The target is bacterial Immunity protein 70: MAVGFKVGFLWYQIGSGDFLHCFFSTVAVNLENNSWGSRFPLIMNQLYQGSLESENVSKALIELNTIKEELRKISPNKVIWDIDDIKKLPPWGDNISKDITDLSNYFVTSDGEDFLTLFKHALEKSQELGLPIEIESL

The starting design is a 69-residue minibinder: QSPRRTGFIALYRPPDDPENRPKVARVTLDEDQDPDRITIEFPPQDPDNPIDEAAFRAFVVEEFREILQ

A model of the two together, with the target as the first chain:
């Protein structure tokens, strides 16, 4: 089952639901002190719960930039696969590309794209078109 | 290659599919933003659930006209 961002009829492929949850778990634990949505409510609460209205995208882009800049300072070994079971490791373990230097470039979509770049592009398109950005399963 | 081409993935849910199954395909549009001048690259077809390519194209063209108007 694949999840993606949807903006109108535009689709931005992410990957598995578990992969997406890994990103959000990593943010909550490393950047929000286990207090989900305390720093980034538009991304962590509204968008992750299904959708974000285009009127909120400017603020969500600020949240995402802050997330990226702070993840850039964090080693890949601080990734959190599942906040509800913090001892669980990613399926690939620590077998990651040498090109991955920190948590800001750790997340790669199923199509091989940089996840944070794809995320930013989807938010920008939502703002451009005046349409909500949604997370959906195919 | 003066015209810029924009590529994206379009998602279409055929209204006559009782399972509401989505179809995706890559679409390329010229930068002159003419929705009638699109190229669609359809993925390999499932013979039990093929993409209606004419319906998909009509959907994409209509969506672009609505956005560009």
């Amino acid at each position: 089952m694949a999840v993606g961002f949807k903006v109108g009829f535009l689709w931005y492929q992410i990957g598995s639901g578990d992969f997406l949850h890994c990103f959000f778990s990593t943010v909550a634990v490393n950047l929000e002190n286990n207090s989900w949505g305390s720093r980034f409510p538009l991304i962590m609460n509204q968008l992750y719960q299904g959708s974000l209205e285009s009127e909120n995208v400017s603020k969500a882009l600020i949240e995402l930039n802050t997330i990226k800049e702070e993840l850039r300072k964090i080693s890949p070994n601080k990734v959190i696969w599942d906040i509800d079971d913090i001892k669980k490791l990613p399926p690939w373990g620590d077998n990651i590309s040498k090109d991955i230097t920190d948590l800001s470039n750790y997340f790669v979509t199923s199509d091989g794209e940089d996840f944070l770049t794809l995320f930013k592009h989807a938010l920008e398109k939502s703002q451009e078109l005046g349409l909500p950005i949604e997370i959906e399963s195919l | 290659q003066s015209p810029r081409r924009t590529g994206f993935i379009a998602l279409y849910r055929p209204p006559d599919d009782p399972e509401n199954r989505p179809k995706v395909a890559r679409v390329t549009l010229d930068e002159d933003q003419d929705p009638d001048r699109i190229t669609i690259e359809f993925p390999p077809q499932d013979p039990d659930n093929p993409i209606d390519e004419a319906a998909f194209r009509a959907f994409v063209v209509e969506e672009f006209r609505e956005i560009l108007q």

The binder's first strand pairs with the target through backbone hydrogen bonds to target Phe9 and Trp11. Its helix also packs against Phe9, a loop residue, and reaches target Leu129, while its loops meet target Glu136 and Leu138. All structures, and every gain, loss or neutral effect reported here, are computational estimates rather than measurements.

## Round 1: R13I

R13I replaces a binder loop arginine that forms a salt bridge with target Glu136. The mutation is predicted to be neutral for binding and is not kept. Isoleucine makes no steady contact, suggesting that the bridge adds little in this design.

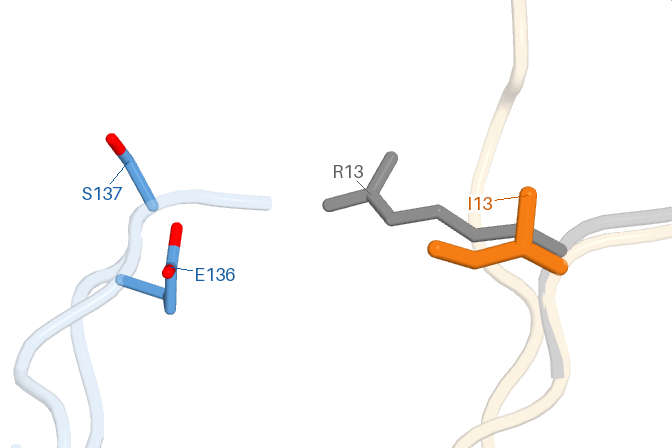
R13I is shown near target Glu136 and Ser137, with the old side chain gray, the new one orange and target residues blue. Each close-up shows one of several predicted models, with close polar atoms joined by dashes; the text counts only contacts that most of the models share.

## Round 2: A10Y

A10Y enlarges a first-strand alanine that rests against target Phe9. Set against the running best, the variant is a far weaker predicted binder and is dropped. It has no reliable bound pose, perhaps because the paired strand leaves no room for a ring.

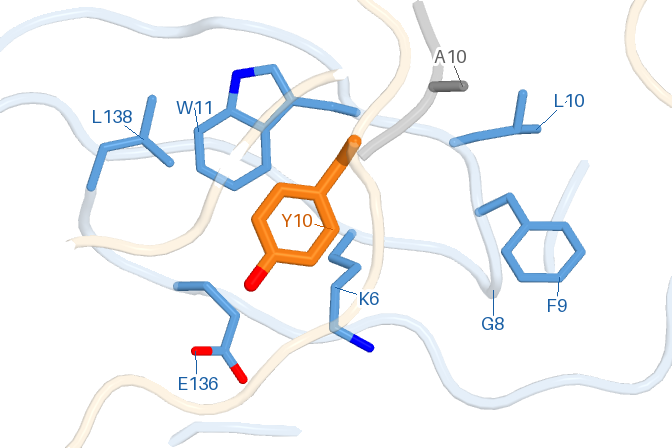
A10Y is shown with target residues including Phe9, Leu10 and Trp11.

## Round 3: F59G and I67V

F59G and I67V shrink binder helix residues that both touch target Phe9, with Ile67 also reaching target Leu129. Together they sharply decrease predicted affinity and are discarded. The binder's placement becomes uncertain. Lost hydrophobic cover and a helix loosened by glycine are plausible causes, but neither mutation is tested alone.

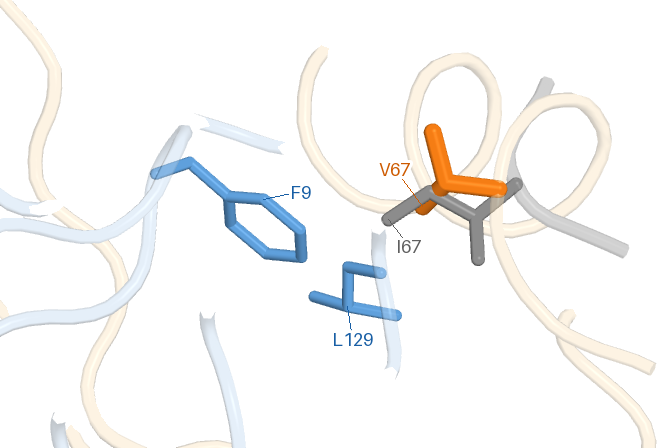
I67V is overlaid on the earlier pose, beside target Phe9 and Leu129.

## Round 4: A10M

A10M puts a long, flexible side chain where binder Ala10 meets target Phe9. The computed verdict is destabilizing for binding, so alanine stays. No dependable pose emerges. Methionine costs less than tyrosine, but both results suggest a tight space.

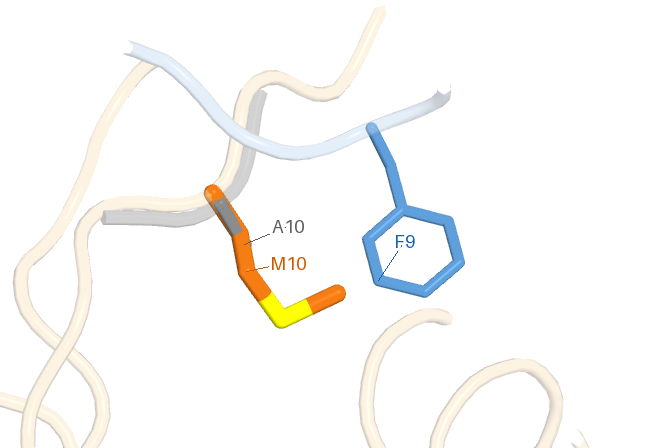
A10M is shown beside target Phe9.

## Round 5: V24L

V24L lengthens a residue on the binder's second strand that contacts target Trp11. The variant is predicted to be the stronger binder and becomes the running best. Leucine keeps the Trp11 contact and also reaches target Leu138, probably filling hydrophobic space that valine leaves open.

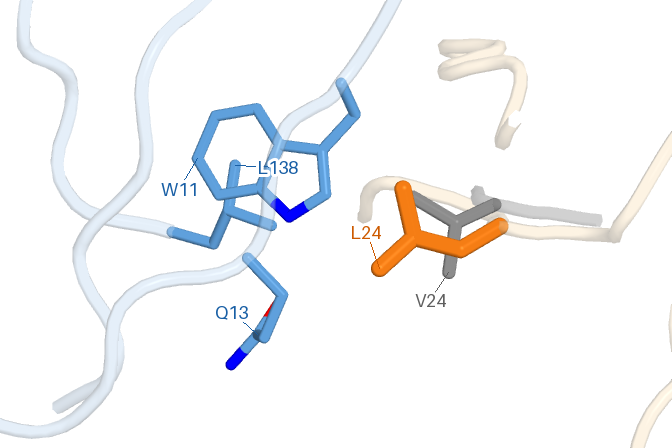
V24L is shown with target Trp11, Gln13 and Leu138.

## Round 6: L11E

L11E replaces a first-strand leucine that lies against target Trp11 and Leu138 and shares a backbone hydrogen bond with target Phe9. It is predicted to be highly detrimental to binding and is not kept. The complex is no longer well defined, plausibly because a charge suits this hydrophobic patch poorly.

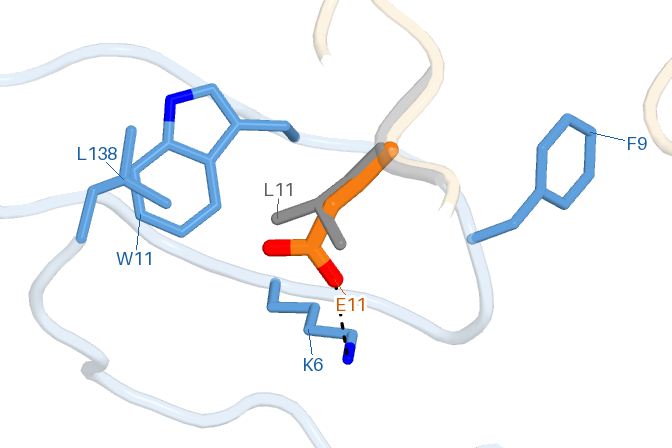
L11E is shown with target Lys6, Phe9, Trp11 and Leu138.

## Round 7: E63M

E63M removes the charge from a binder helix residue that leans on target Phe9. Against the running best, the variant is a much weaker modelled binder and is dropped. No convincing pose remains. Methionine ordinarily suits an aromatic neighbor, and the contacts do not explain the loss.

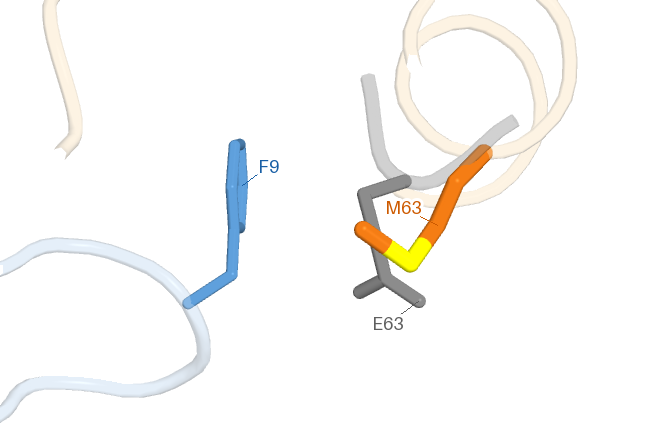
E63M is overlaid on the earlier pose, beside target Phe9.

## Round 8: E63S

E63S exchanges the same glutamate, beside target Phe9, for a small polar residue. The change leaves predicted affinity about the same and is not carried forward. Serine still touches Phe9, so the negative charge appears dispensable.

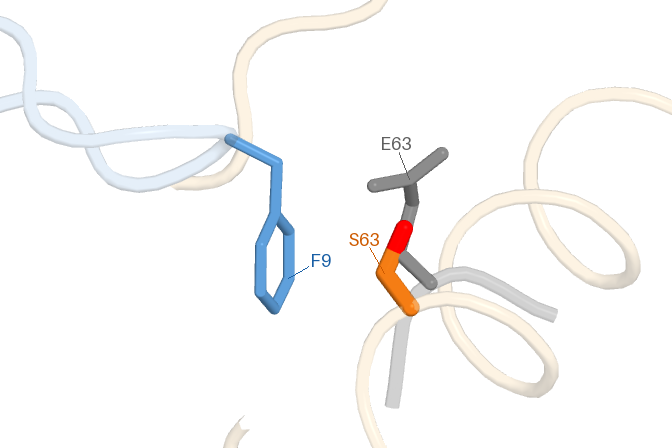
E63S is shown beside target Phe9.

## Round 9: R13M

R13M replaces binder Arg13, which in the running best only grazes target Glu136 and Leu138. The computed verdict is strongly destabilizing for binding, and arginine stays. The variant cannot be placed reliably. Such slight contacts do not explain the loss, particularly as the starting design tolerates isoleucine here.

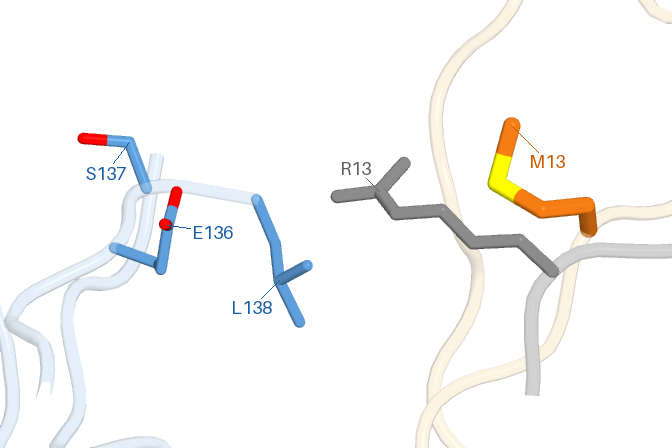
R13M is shown with target Glu136, Ser137 and Leu138.

## Round 10: P22M

P22M replaces a binder loop proline that sits against target Leu138. The variant is expected to be by far the weaker binder and is discarded. Its bound position is unresolved. Proline's rigid ring may both shape the loop and supply a compact contact.

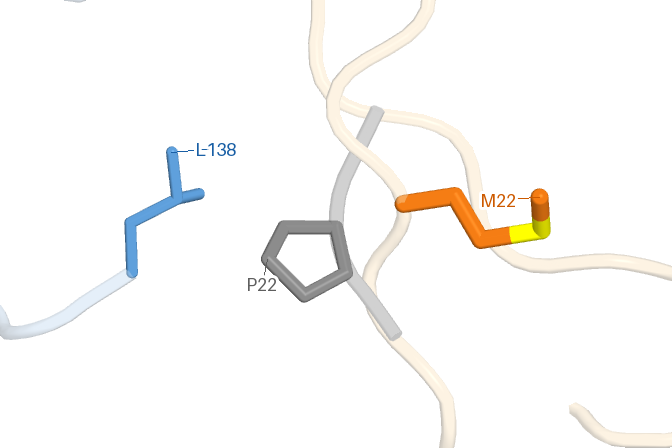
P22M is shown beside target Leu138.

## Round 11: R5L and I9M

R5L changes a binder loop residue that brushes target His121, and I9M changes a strand residue that meets target Trp11 through packing and backbone hydrogen bonding. The pair is predicted to be beneficial for binding, and both enter the running best.

Binder Leu5 has no steady contact, while Met9 preserves the interactions with Trp11. Elsewhere, binder Leu11 gains contact with target Lys6, and binder Arg13 hydrogen bonds to the backbone of target Ser137. The strand may sit more snugly, although neither mutation can be credited alone.

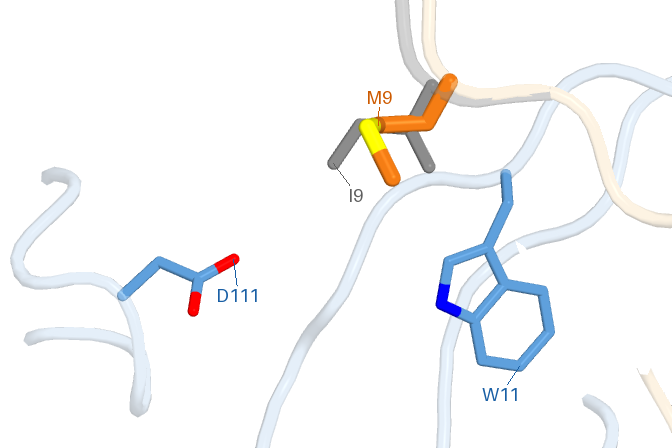
I9M is shown with target Trp11 and Asp111.

## Round 12: P3H and L24Y

P3H alters a binder loop proline with no stable contact, and L24Y replaces the leucine touching target Trp11 and Leu138. Set against the running best, the variant is a far weaker predicted binder and is dropped.

Binder His3 meets target Glu128 and Leu129, with a backbone hydrogen bond to the former. However, binder Tyr24 retains only Leu138, and binder Val60 loses contact with target Phe9. Lost aromatic packing may outweigh the gains, but the mutations are not separated.

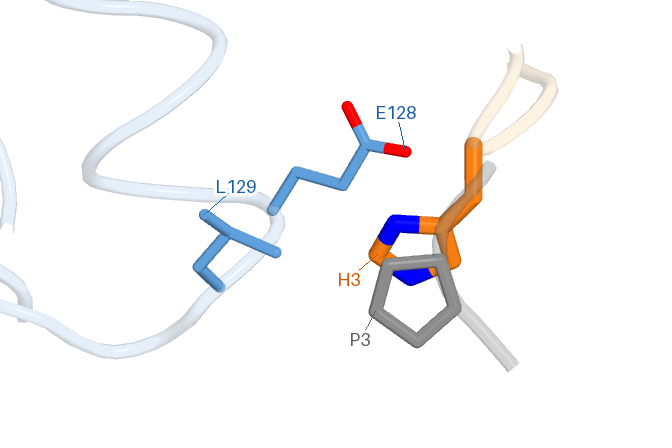
P3H is shown with target Glu128 and Leu129.

## Round 13: R13Y

R13Y replaces binder Arg13, now salt-bridged to target Glu136 and hydrogen bonded to the backbone of target Ser137. The change decreases predicted affinity and is not kept. Tyrosine offers only hydrogen bonding to Glu136. Arginine's fuller polar contacts may matter more here than in the starting design, which lacks the Ser137 bond.

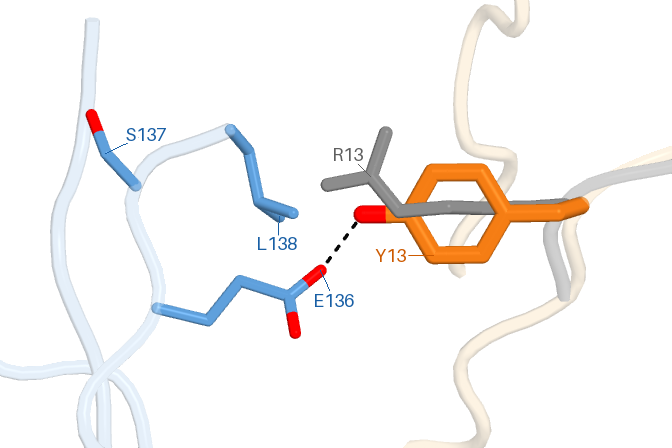
R13Y is shown with target Glu136, Ser137 and Leu138.

## Round 14: F8W

F8W enlarges a first-strand ring that contacts target Phe9 and Leu10. The computed verdict is strongly destabilizing for binding, so phenylalanine stays. Tryptophan keeps Leu10 and reaches target Lys125 but loses Phe9. The pose shifts and binder Arg13 loses its bond to target Ser137, suggesting that the larger ring displaces the strand.

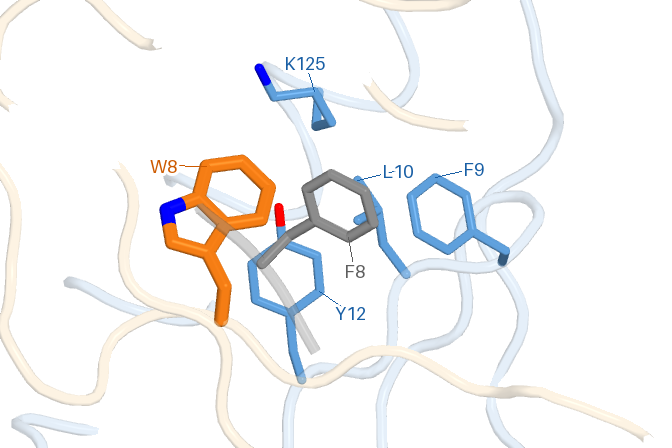
F8W is shown with target Phe9, Leu10, Tyr12 and Lys125.

## Round 15: L11E and P22A

L11E is now combined with P22A. Binder Leu11 touches target Lys6, Trp11 and Leu138 and pairs with the Phe9 backbone, while binder Pro22 also touches Leu138. The variant is predicted to be much the weaker binder and is discarded.

Binder Glu11 keeps the backbone pairing and forms a salt bridge with Lys6, but loses Leu138, which binder Ala22 scarcely reaches. Like charges also meet: Glu11 lies near target Glu136, and binder Arg13 near target Lys6. Repulsion and lost packing probably outweigh the bridge. L11E alone is already costly in round 6, so the share due to P22A is unknown.

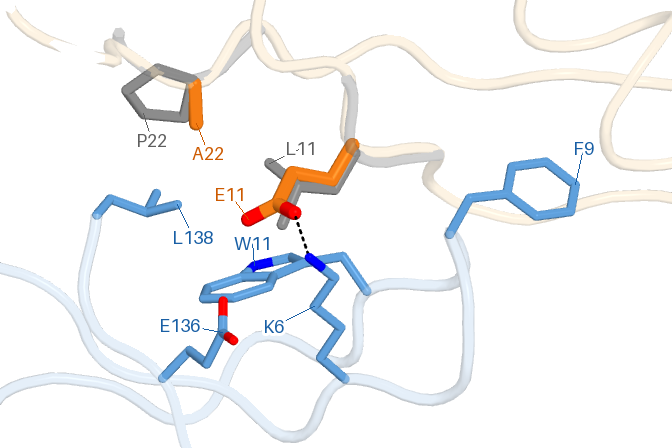
L11E and P22A are shown with target Lys6, Phe9, Trp11, Glu136 and Leu138.

## Round 16: F64L

F64L replaces a binder helix phenylalanine that only skims target Phe9. It is predicted to be highly beneficial for binding and is kept. Leucine packs against Phe9, and binder Arg4 gains a backbone hydrogen bond to target Lys125. The smaller side chain probably lets the helix settle around the target's ring.

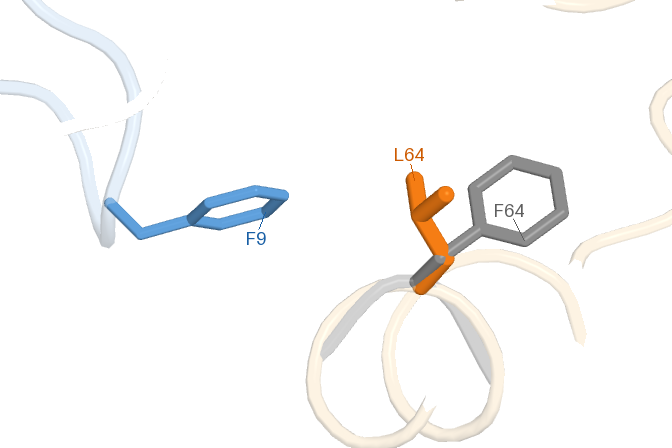
F64L is shown beside target Phe9.

## Final design and target preferences

The best design overall carries R5L, I9M, V24L and F64L and is predicted to bind far better than the start, with a confidently modelled interface.

Its sequence is: QSPRLTGFMALYRPPDDPENRPKLARVTLDEDQDPDRITIEFPPQDPDNPIDEAAFRAFVVEELREILQ

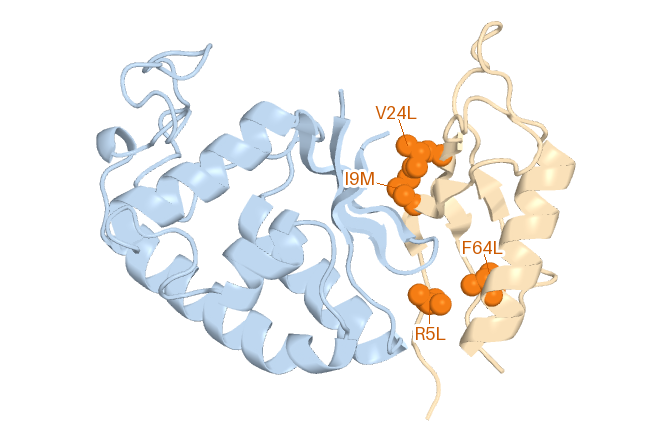
The final complex shows the target in pale blue and the binder in pale orange, with side chains that differ from the start as orange spheres.

The predictions favor a binder strand that pairs with target Trp11 and Phe9 through the backbone at positions 9 and 11, with closely fitted hydrophobic side chains around it. Target Phe9 is surrounded by binder Phe8, a small Ala10, and helix residues Phe59, Val60, Leu64 and Ile67, with either glutamate or serine at position 63. The patch formed by target Trp11 and Leu138 takes leucines at binder positions 11 and 24, flanked by Met9 and Pro22. At the edge, binder Arg13 suits target Glu136 and Ser137, although its value varies between designs.

The predictions disfavor extra bulk at binder positions 8 and 10, a negative charge at 11, methionine at 13, 22 or 63, tyrosine at 13, and trimming 59 and 67 together. Tyrosine at 24 is also suspect, though tested only in a pair. Fit appears to matter more to this target than size or hydrophobicity alone.